# A nanobody against a KaiB domain protein

A glutamate on one helix of the target, a KaiB domain protein from Stanieria, meets three side chains of the starting nanobody: a serine, an arginine and a phenylalanine. Nearby, the nanobody's CDR3 loop lies against isoleucine-rich strand residues. Every structure and binding effect described here is inferred by computation, not observed in an experiment.

Target: MCIRYLLKLYVSGDTARTRKAIANLQEFCQQQLPEQTKIEIIDILKNPEIAEEKKILITPTLIKEFPLPQERIIGDLANREVVAFALNIQLKYPQSD

Starting nanobody: QVQLQESGGGLVQAGGSLRLSCAASGRTSGILRMGWYRQAPGKERELVATISSRGFTNYADSVRGRFTIARDNAKNTVYLQMNSLNPEDTAVYYCNALVWDGRTFELYDYWGQGTQVTVSS

Here is the predicted structure of the unmutated complex.
Amino acid sequence: MCIRYLLKLYVSGDTARTRKAIANLQEFCQQQLPEQTKIEIIDILKNPEIAEEKKILITPTLIKEFPLPQERIIGDLANREVVAFALNIQLKYPQSD
Amino acid sequence: QVQLQESGGGLVQAGGSLRLSCAASGRTSGILRMGWYRQAPGKERELVATISSRGFTNYADSVRGRFTIARDNAKNTVYLQMNSLNPEDTAVYYCNALVWDGRTFELYDYWGQGTQVTVSS
Repeated sequence: MCIRYLLKLYVSGDTARTRKAIANLQEFCQQQLPEQTKIEIIDILKNPEIAEEKKILITPTLIKEFPLPQERIIGDLANREVVAFALNIQLKYPQSD
Repeated sequence: QVQLQESGGGLVQAGGSLRLSCAASGRTSGILRMGWYRQAPGKERELVATISSRGFTNYADSVRGRFTIARDNAKNTVYLQMNSLNPEDTAVYYCNALVWDGRTFELYDYWGQGTQVTVSS
């Protein structure tokens, strides 16, 4: 197992919107980057200094820290194609059963 | 803290079926995904199937079409229906839950104790 992606999701508290964004991210990673990701959840309400340092103005915001170059996506991550495009990942579609 | 209790393993002849169950208890509101992994002697633990809290499923290629994962959200329980079993499916099957506890930076995996599935030829 080799972690190839470090993904940080910046959120504002434990809300329904936060949980939706986390679920969308986890599902994307499971399908598209299986066993290759480390996901960190940073609550900017508890870590305002990190939000200032990273210039997080809107949550949720996802930042792909690795591999370079860094990319960021604002929103709840619901559209897999938008997320894949933003992270420079070729989508893999499930085989039809 | 999430605790997982598996059941349903056993000995079955090739071509037969088994149904595994895993009940989650404790702080289950943060569960993002539950699933099954398996480990045969001398092999690494491998994914079998997962189901997200929203019903998104994922299957290993080796079991696709033969195994079905389902979730009963009211009971926080997942089931793995295993059909057309063959000796290569022999393994200890582990229930897994991926959880965000709302407090920390990380998502945590919780694991059951495992249930043996043995498929005889």

Numbering runs sequentially along each chain, and all substitutions are in the binder.

## CDR3 and CDR1 on the strand and helix

The first variant combines S to Q at position 29 with L to I at position 107. S29 hydrogen-bonds through its backbone to target R19, while L107 packs against target I39. Predicted affinity is much lower than for the starting design. No reliable pose emerges, and the two effects cannot be separated here.

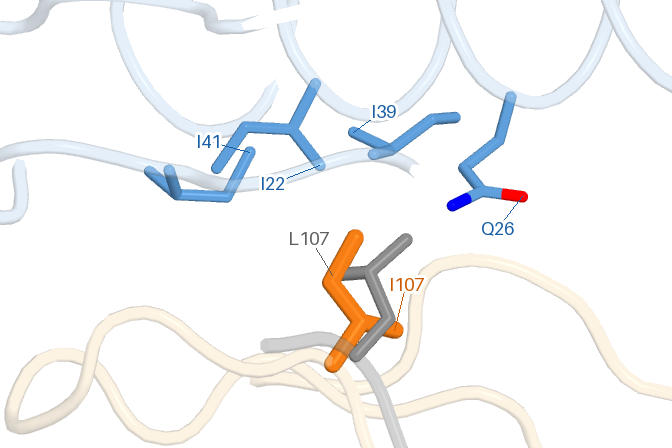
L to I at position 107 near target I22, Q26, I39 and I41, with the old side chain gray, the new one orange and target residues blue. These views use one predicted model apiece and draw its polar contacts as dashes; the text goes by what most predictions agree on, which may be fewer bonds.

Next comes F to Y at position 105. F105 pairs backbone to backbone with target I41 and rests on I42 and N47. The substitution is predicted to diminish binding. The pose is uncertain, but a hydroxyl may be costly on this partly nonpolar surface.

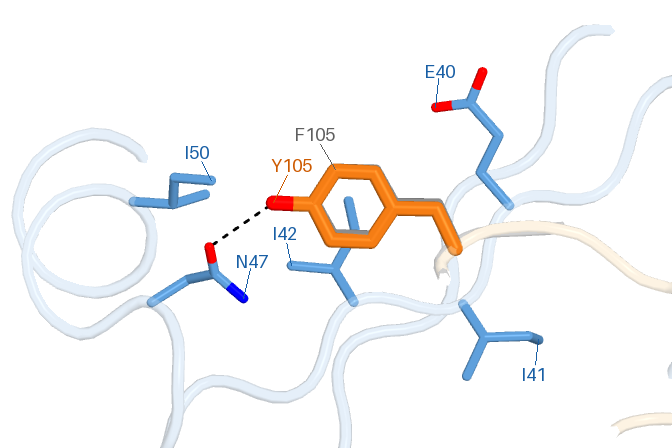
F to Y at position 105, near target I41, I42 and N47.

T to A at position 104 trims a CDR3 residue that only grazes target I41. Predicted affinity is higher, and this becomes the best design so far. Alanine makes equally little contact, so the contacts do not explain the gain.

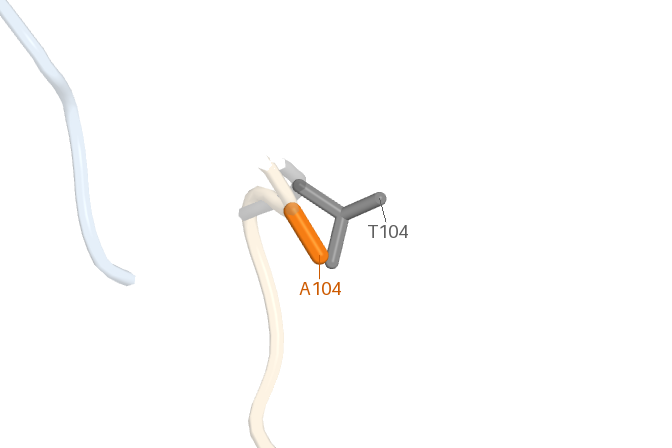
T to A at position 104, with no target residue close enough to draw.

With A104 carried forward, R to P at position 33 replaces a CDR1 residue that lies against target Q26 and hydrogen-bonds to Q30. This is predicted to diminish binding. Proline still touches Q26, while binder T50 takes over the bond to target Q30 and binder N58 loses contact with it. Proline's short reach or rigid backbone may be responsible.

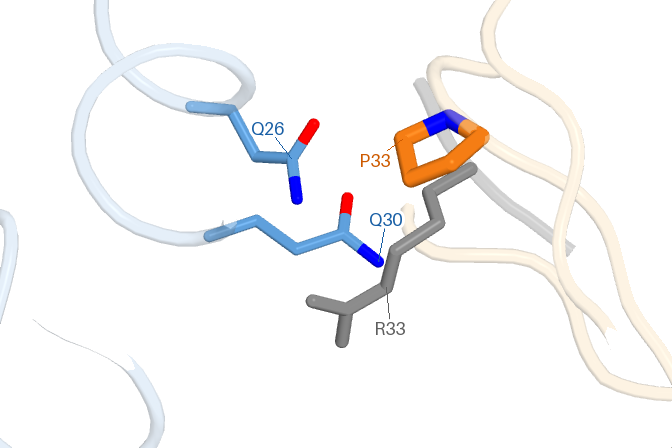
R to P at position 33, beside target Q26 and Q30.

Another variant pairs T to Y at position 57 with L to Y at position 107. T57 brushes target D97, and L107 now sits on target I39 and I41. Predicted affinity is far lower. There is no dependable pose, though either ring might crowd the interface.

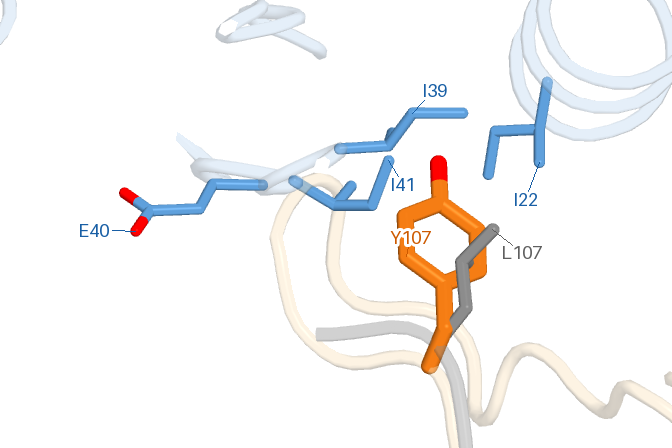
L to Y at position 107, laid onto the earlier design's pose near target I22, I39 and I41.

L to I at position 107 is then made alone, again altering the contact with target I39 and I41. It is predicted to diminish binding sharply. The complex cannot be modelled confidently, but the two side chains are isomers, so shape probably matters here beyond hydrophobicity. This substitution could also account for the first variant's result.

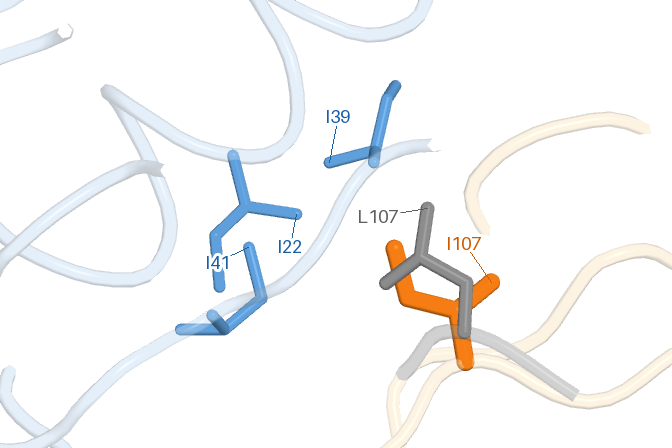
L to I at position 107, near target I22, I39 and I41.

## The center and rim of the site

T to F at position 50 comes with E to Y at position 106. T50 scarcely reaches target Q30, while E106 forms a salt bridge with target K38 near the like-charged E40. Predicted affinity is lower. F50 packs on Q30, and Y106 on K38 and E40. The added packing may not repay the lost salt bridge, though neither substitution is isolated.

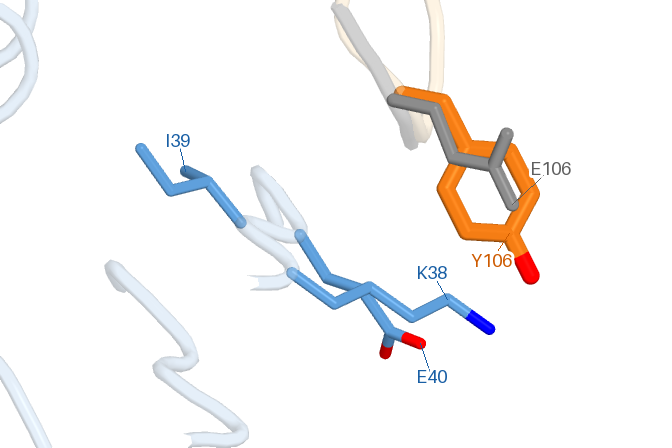
E to Y at position 106, beside target K38, I39 and E40.

The next variant has Y to N at position 59 and W to E at position 100. Y59 contacts target D97, and W100 spreads across target D14, T18, R19, I22 and I41. A large drop in affinity is predicted, with no trustworthy pose. Placing a negative charge beside D14 and the isoleucines is a plausible cause, although N59 may contribute.

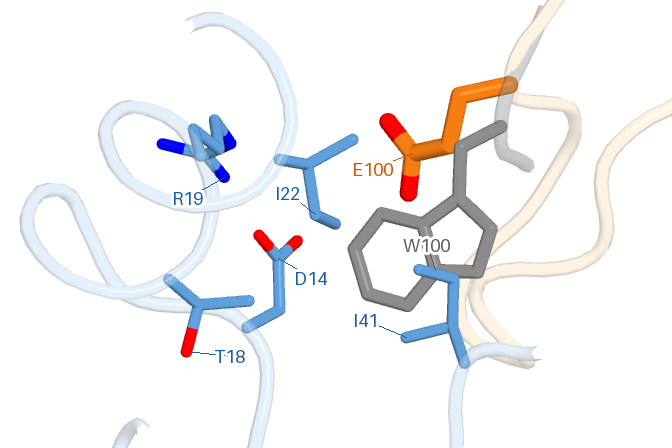
W to E at position 100, among target D14, T18, R19, I22 and I41.

S to L at position 29 and A to I at position 104 enlarge residues that lightly touch target R19 and I41, respectively. Together they are predicted to diminish binding greatly. No pose is secure, but light contact evidently need not mean room for a larger side chain.

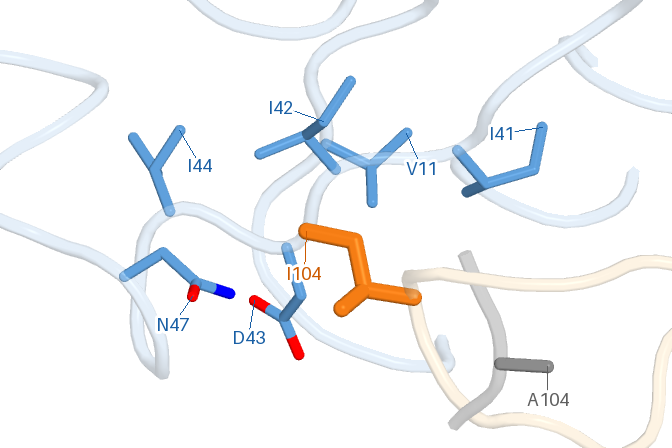
A to I at position 104, laid onto the earlier design's pose near target V11, I41 and I42.

Within CDR3, G to F at position 102 joins F to K at position 105. G102 skims target D14 and R19, while F105 bonds to the backbone of target I41 and packs on I42. Predicted affinity is much lower, and the placement is unresolved. Lysine may suit the isoleucines poorly, or the new ring may distort the loop.

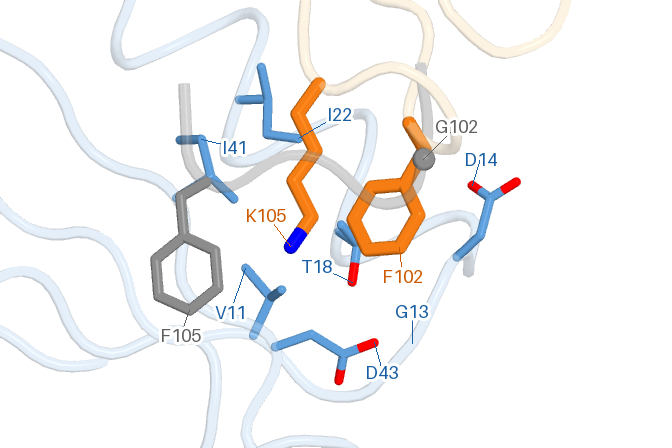
G to F at position 102 and F to K at position 105, near target V11, D14, I41 and D43.

## The helix face and adjoining loops

G to W at position 30 changes a CDR1 residue that hardly meets target R19. It is predicted to boost binding, giving a new best design so far. W30 packs on target R19 and I22, and framework Y37 gains a hydrogen bond to target E35. The broad indole probably covers nonpolar helix surface that glycine leaves exposed.

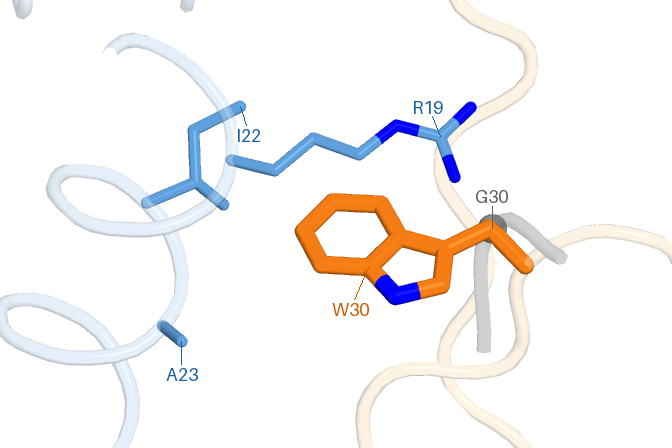
G to W at position 30, beside target R19, I22 and A23.

On this design, N to M at position 58 is combined with G to P at position 102. N58 rests on target Q30, and G102 grazes target D14. Predicted affinity is higher, and both are carried forward. M58 spans target Q30 and Q31, while P102 makes little contact.

CDR3 also resettles. W100 hydrogen-bonds to target D14 but leaves T18. F105 gains target V11 and G13 but loses its backbone bond to I41, and E106 loses its salt bridge. Methionine's reach, proline's shaping of the loop, or both may explain the gain.

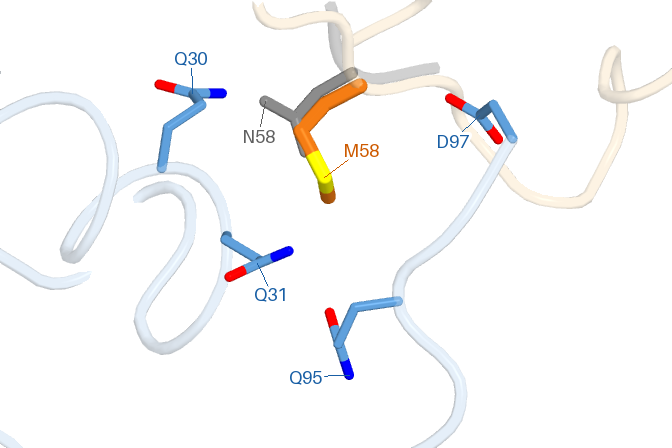
N to M at position 58, near target Q30, Q31 and D97.

R to L at position 33 removes the arginine that touches target Q26 and bonds to Q30. Predicted affinity is far lower, without a credible pose. Taken with the proline result, this suggests a preference for a long, polar side chain beside these glutamines.

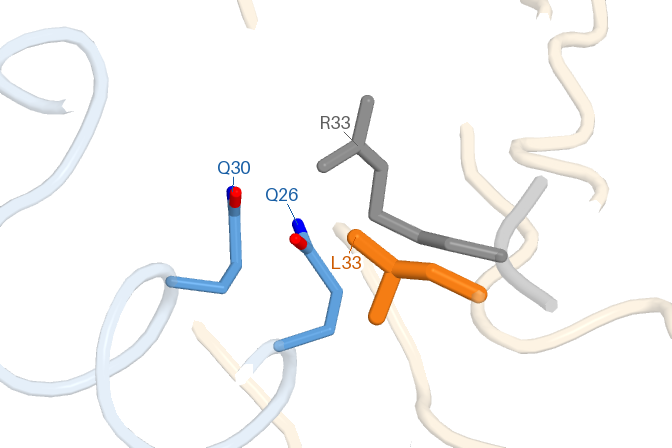
R to L at position 33, beside target Q26 and Q30.

Y to W at position 59 enlarges the ring resting on target D97. Predicted binding is about unchanged, and tyrosine stays. W59 makes only faint contact, binder Y37 leaves target E35, and binder L107 gains target I22. The bond to target Q30 passes from binder R33 to T50, suggesting that this bond alone does not explain arginine's value.

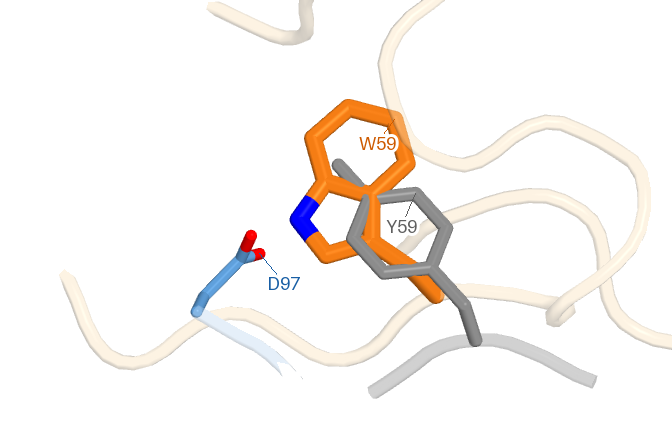
W replaces Y at position 59, near target D97.

## The aromatic contacts and the helix glutamate

W to Y at position 100 shrinks a ring that bonds to target D14 and packs on D14, I22 and I41. Predicted affinity is essentially the same, so tryptophan remains. Y100 loses D14 but keeps both isoleucines, while contacts shift in CDR1 and CDR2. Covering the isoleucines appears to matter more than the hydrogen bond.

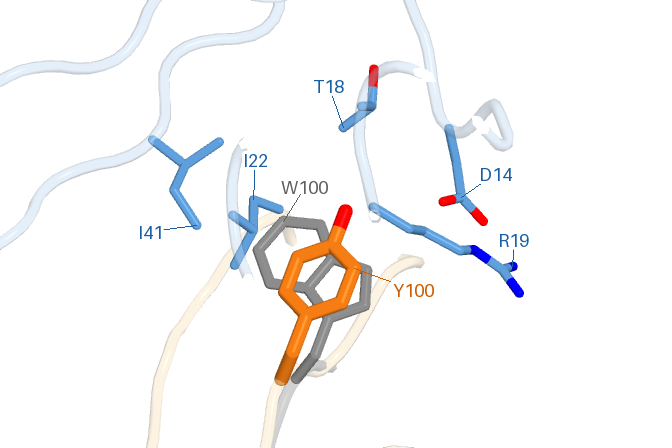
W to Y at position 100, near target D14, I22 and I41.

P to F at position 102 accompanies F to Y at position 105. P102 brushes target D14 and R19, and F105 covers target V11, G13, D14 and I41 through D43. The pair is predicted to diminish binding. F102 meets D14, which binder W100 no longer packs against. Y105 hydrogen-bonds to D43 and the backbone of G13 and D14, but leaves V11 and I42. Polar bonds may poorly replace that packing, consistent with the earlier tyrosine result, though losing proline could also matter.

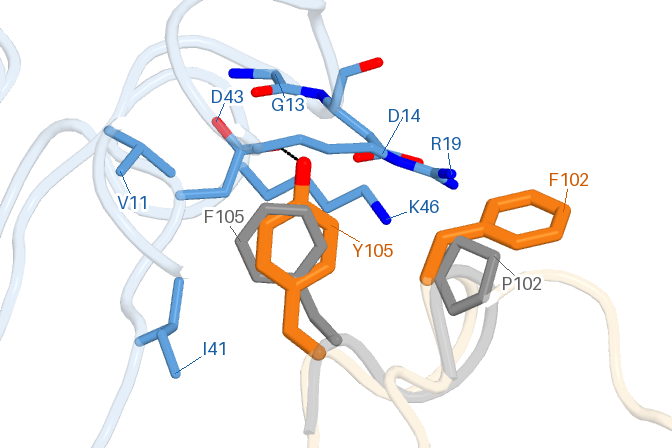
P to F at position 102 and F to Y at position 105, near target V11, G13, D14 and D43.

F to I at position 56 and F to A at position 105 remove two rings, one on target E27 and Q31, the other on the patch around V11 and I41. Predicted affinity is much lower, and no confident arrangement results. Lost packing is the likely reason, but each ring's share is unknown.

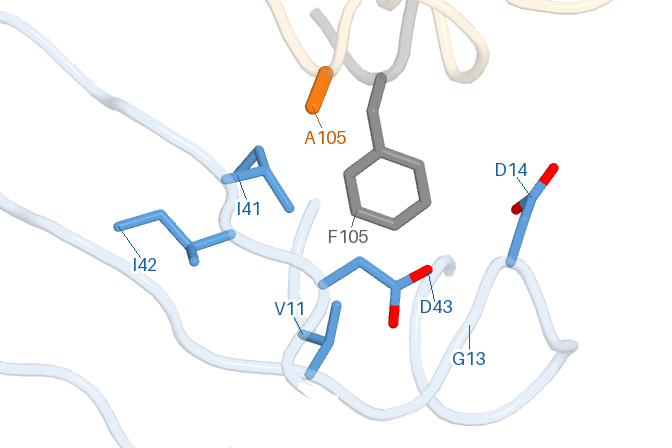
F to A at position 105, laid onto the earlier design's pose near target V11, I41 and I42.

S to T at position 52 adds a methyl to the CDR2 residue that packs against and hydrogen-bonds to target E27. Predicted affinity hardly moves, and serine is retained. Threonine preserves both interactions, presumably through its similarly placed hydroxyl, while binder T50 again replaces R33 in bonding to target Q30.

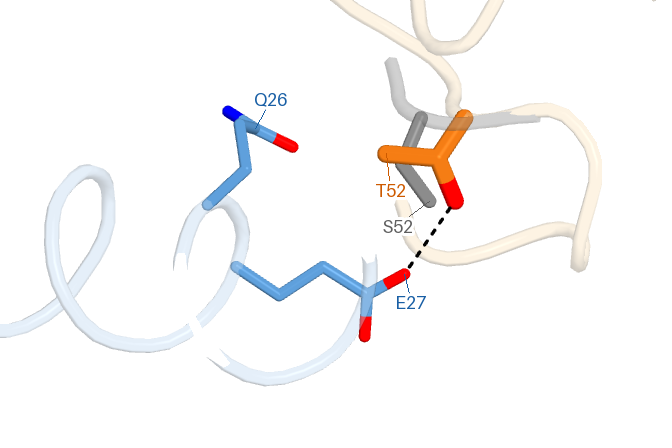
S to T at position 52, beside target Q26 and E27.

S to N at position 52 puts an amide at the same contact with target E27. It is predicted to diminish binding strongly. The hydrogen bond survives, but the packing does not. Binder W30 also leaves target I22 and A23, and binder L32 leaves target Q26, suggesting that the longer side chain pushes the nanobody off the helix.

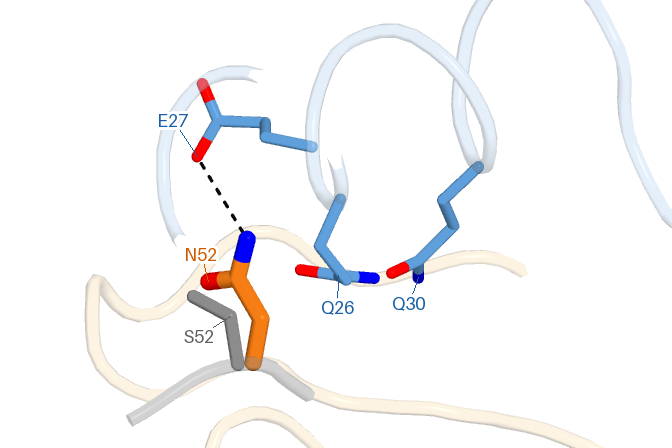
S to N at position 52, near target Q26, E27 and Q30.

## What this target wants

The best design overall carries W30, M58, P102 and A104. Its modelled interface is confident, and its predicted affinity is much higher than that of the starting nanobody.

Final design: QVQLQESGGGLVQAGGSLRLSCAASGRTSWILRMGWYRQAPGKERELVATISSRGFTMYADSVRGRFTIARDNAKNTVYLQMNSLNPEDTAVYYCNALVWDPRAFELYDYWGQGTQVTVSS

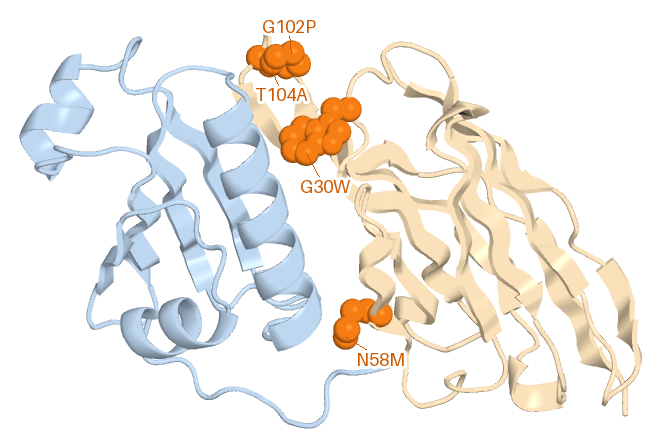
The final complex, with the target pale blue, the binder pale orange and side chains that differ from the start as orange spheres.

Along the helix, the predictions favor tryptophan at binder position 30 over target R19, I22 and A23, and arginine at 33 beside target Q26 and Q30. At target E27 they favor a small hydroxyl residue at 52, supported by binder R54 and F56. In CDR3 they favor tryptophan or tyrosine at 100 over target I22 and I41, phenylalanine at 105 on the strand patch, leucine at 107 on target I39, and alanine at 104. M58 and P102 are supported only as a pair.

The predictions argue against proline or leucine at 33, asparagine at 52, tyrosine at 105 and isoleucine at 107. Charged replacements for the CDR3 rings also look unfavorable, though they appear only in paired substitutions. Overall, close packing by the right shape seems to count for more than additional hydrogen bonds.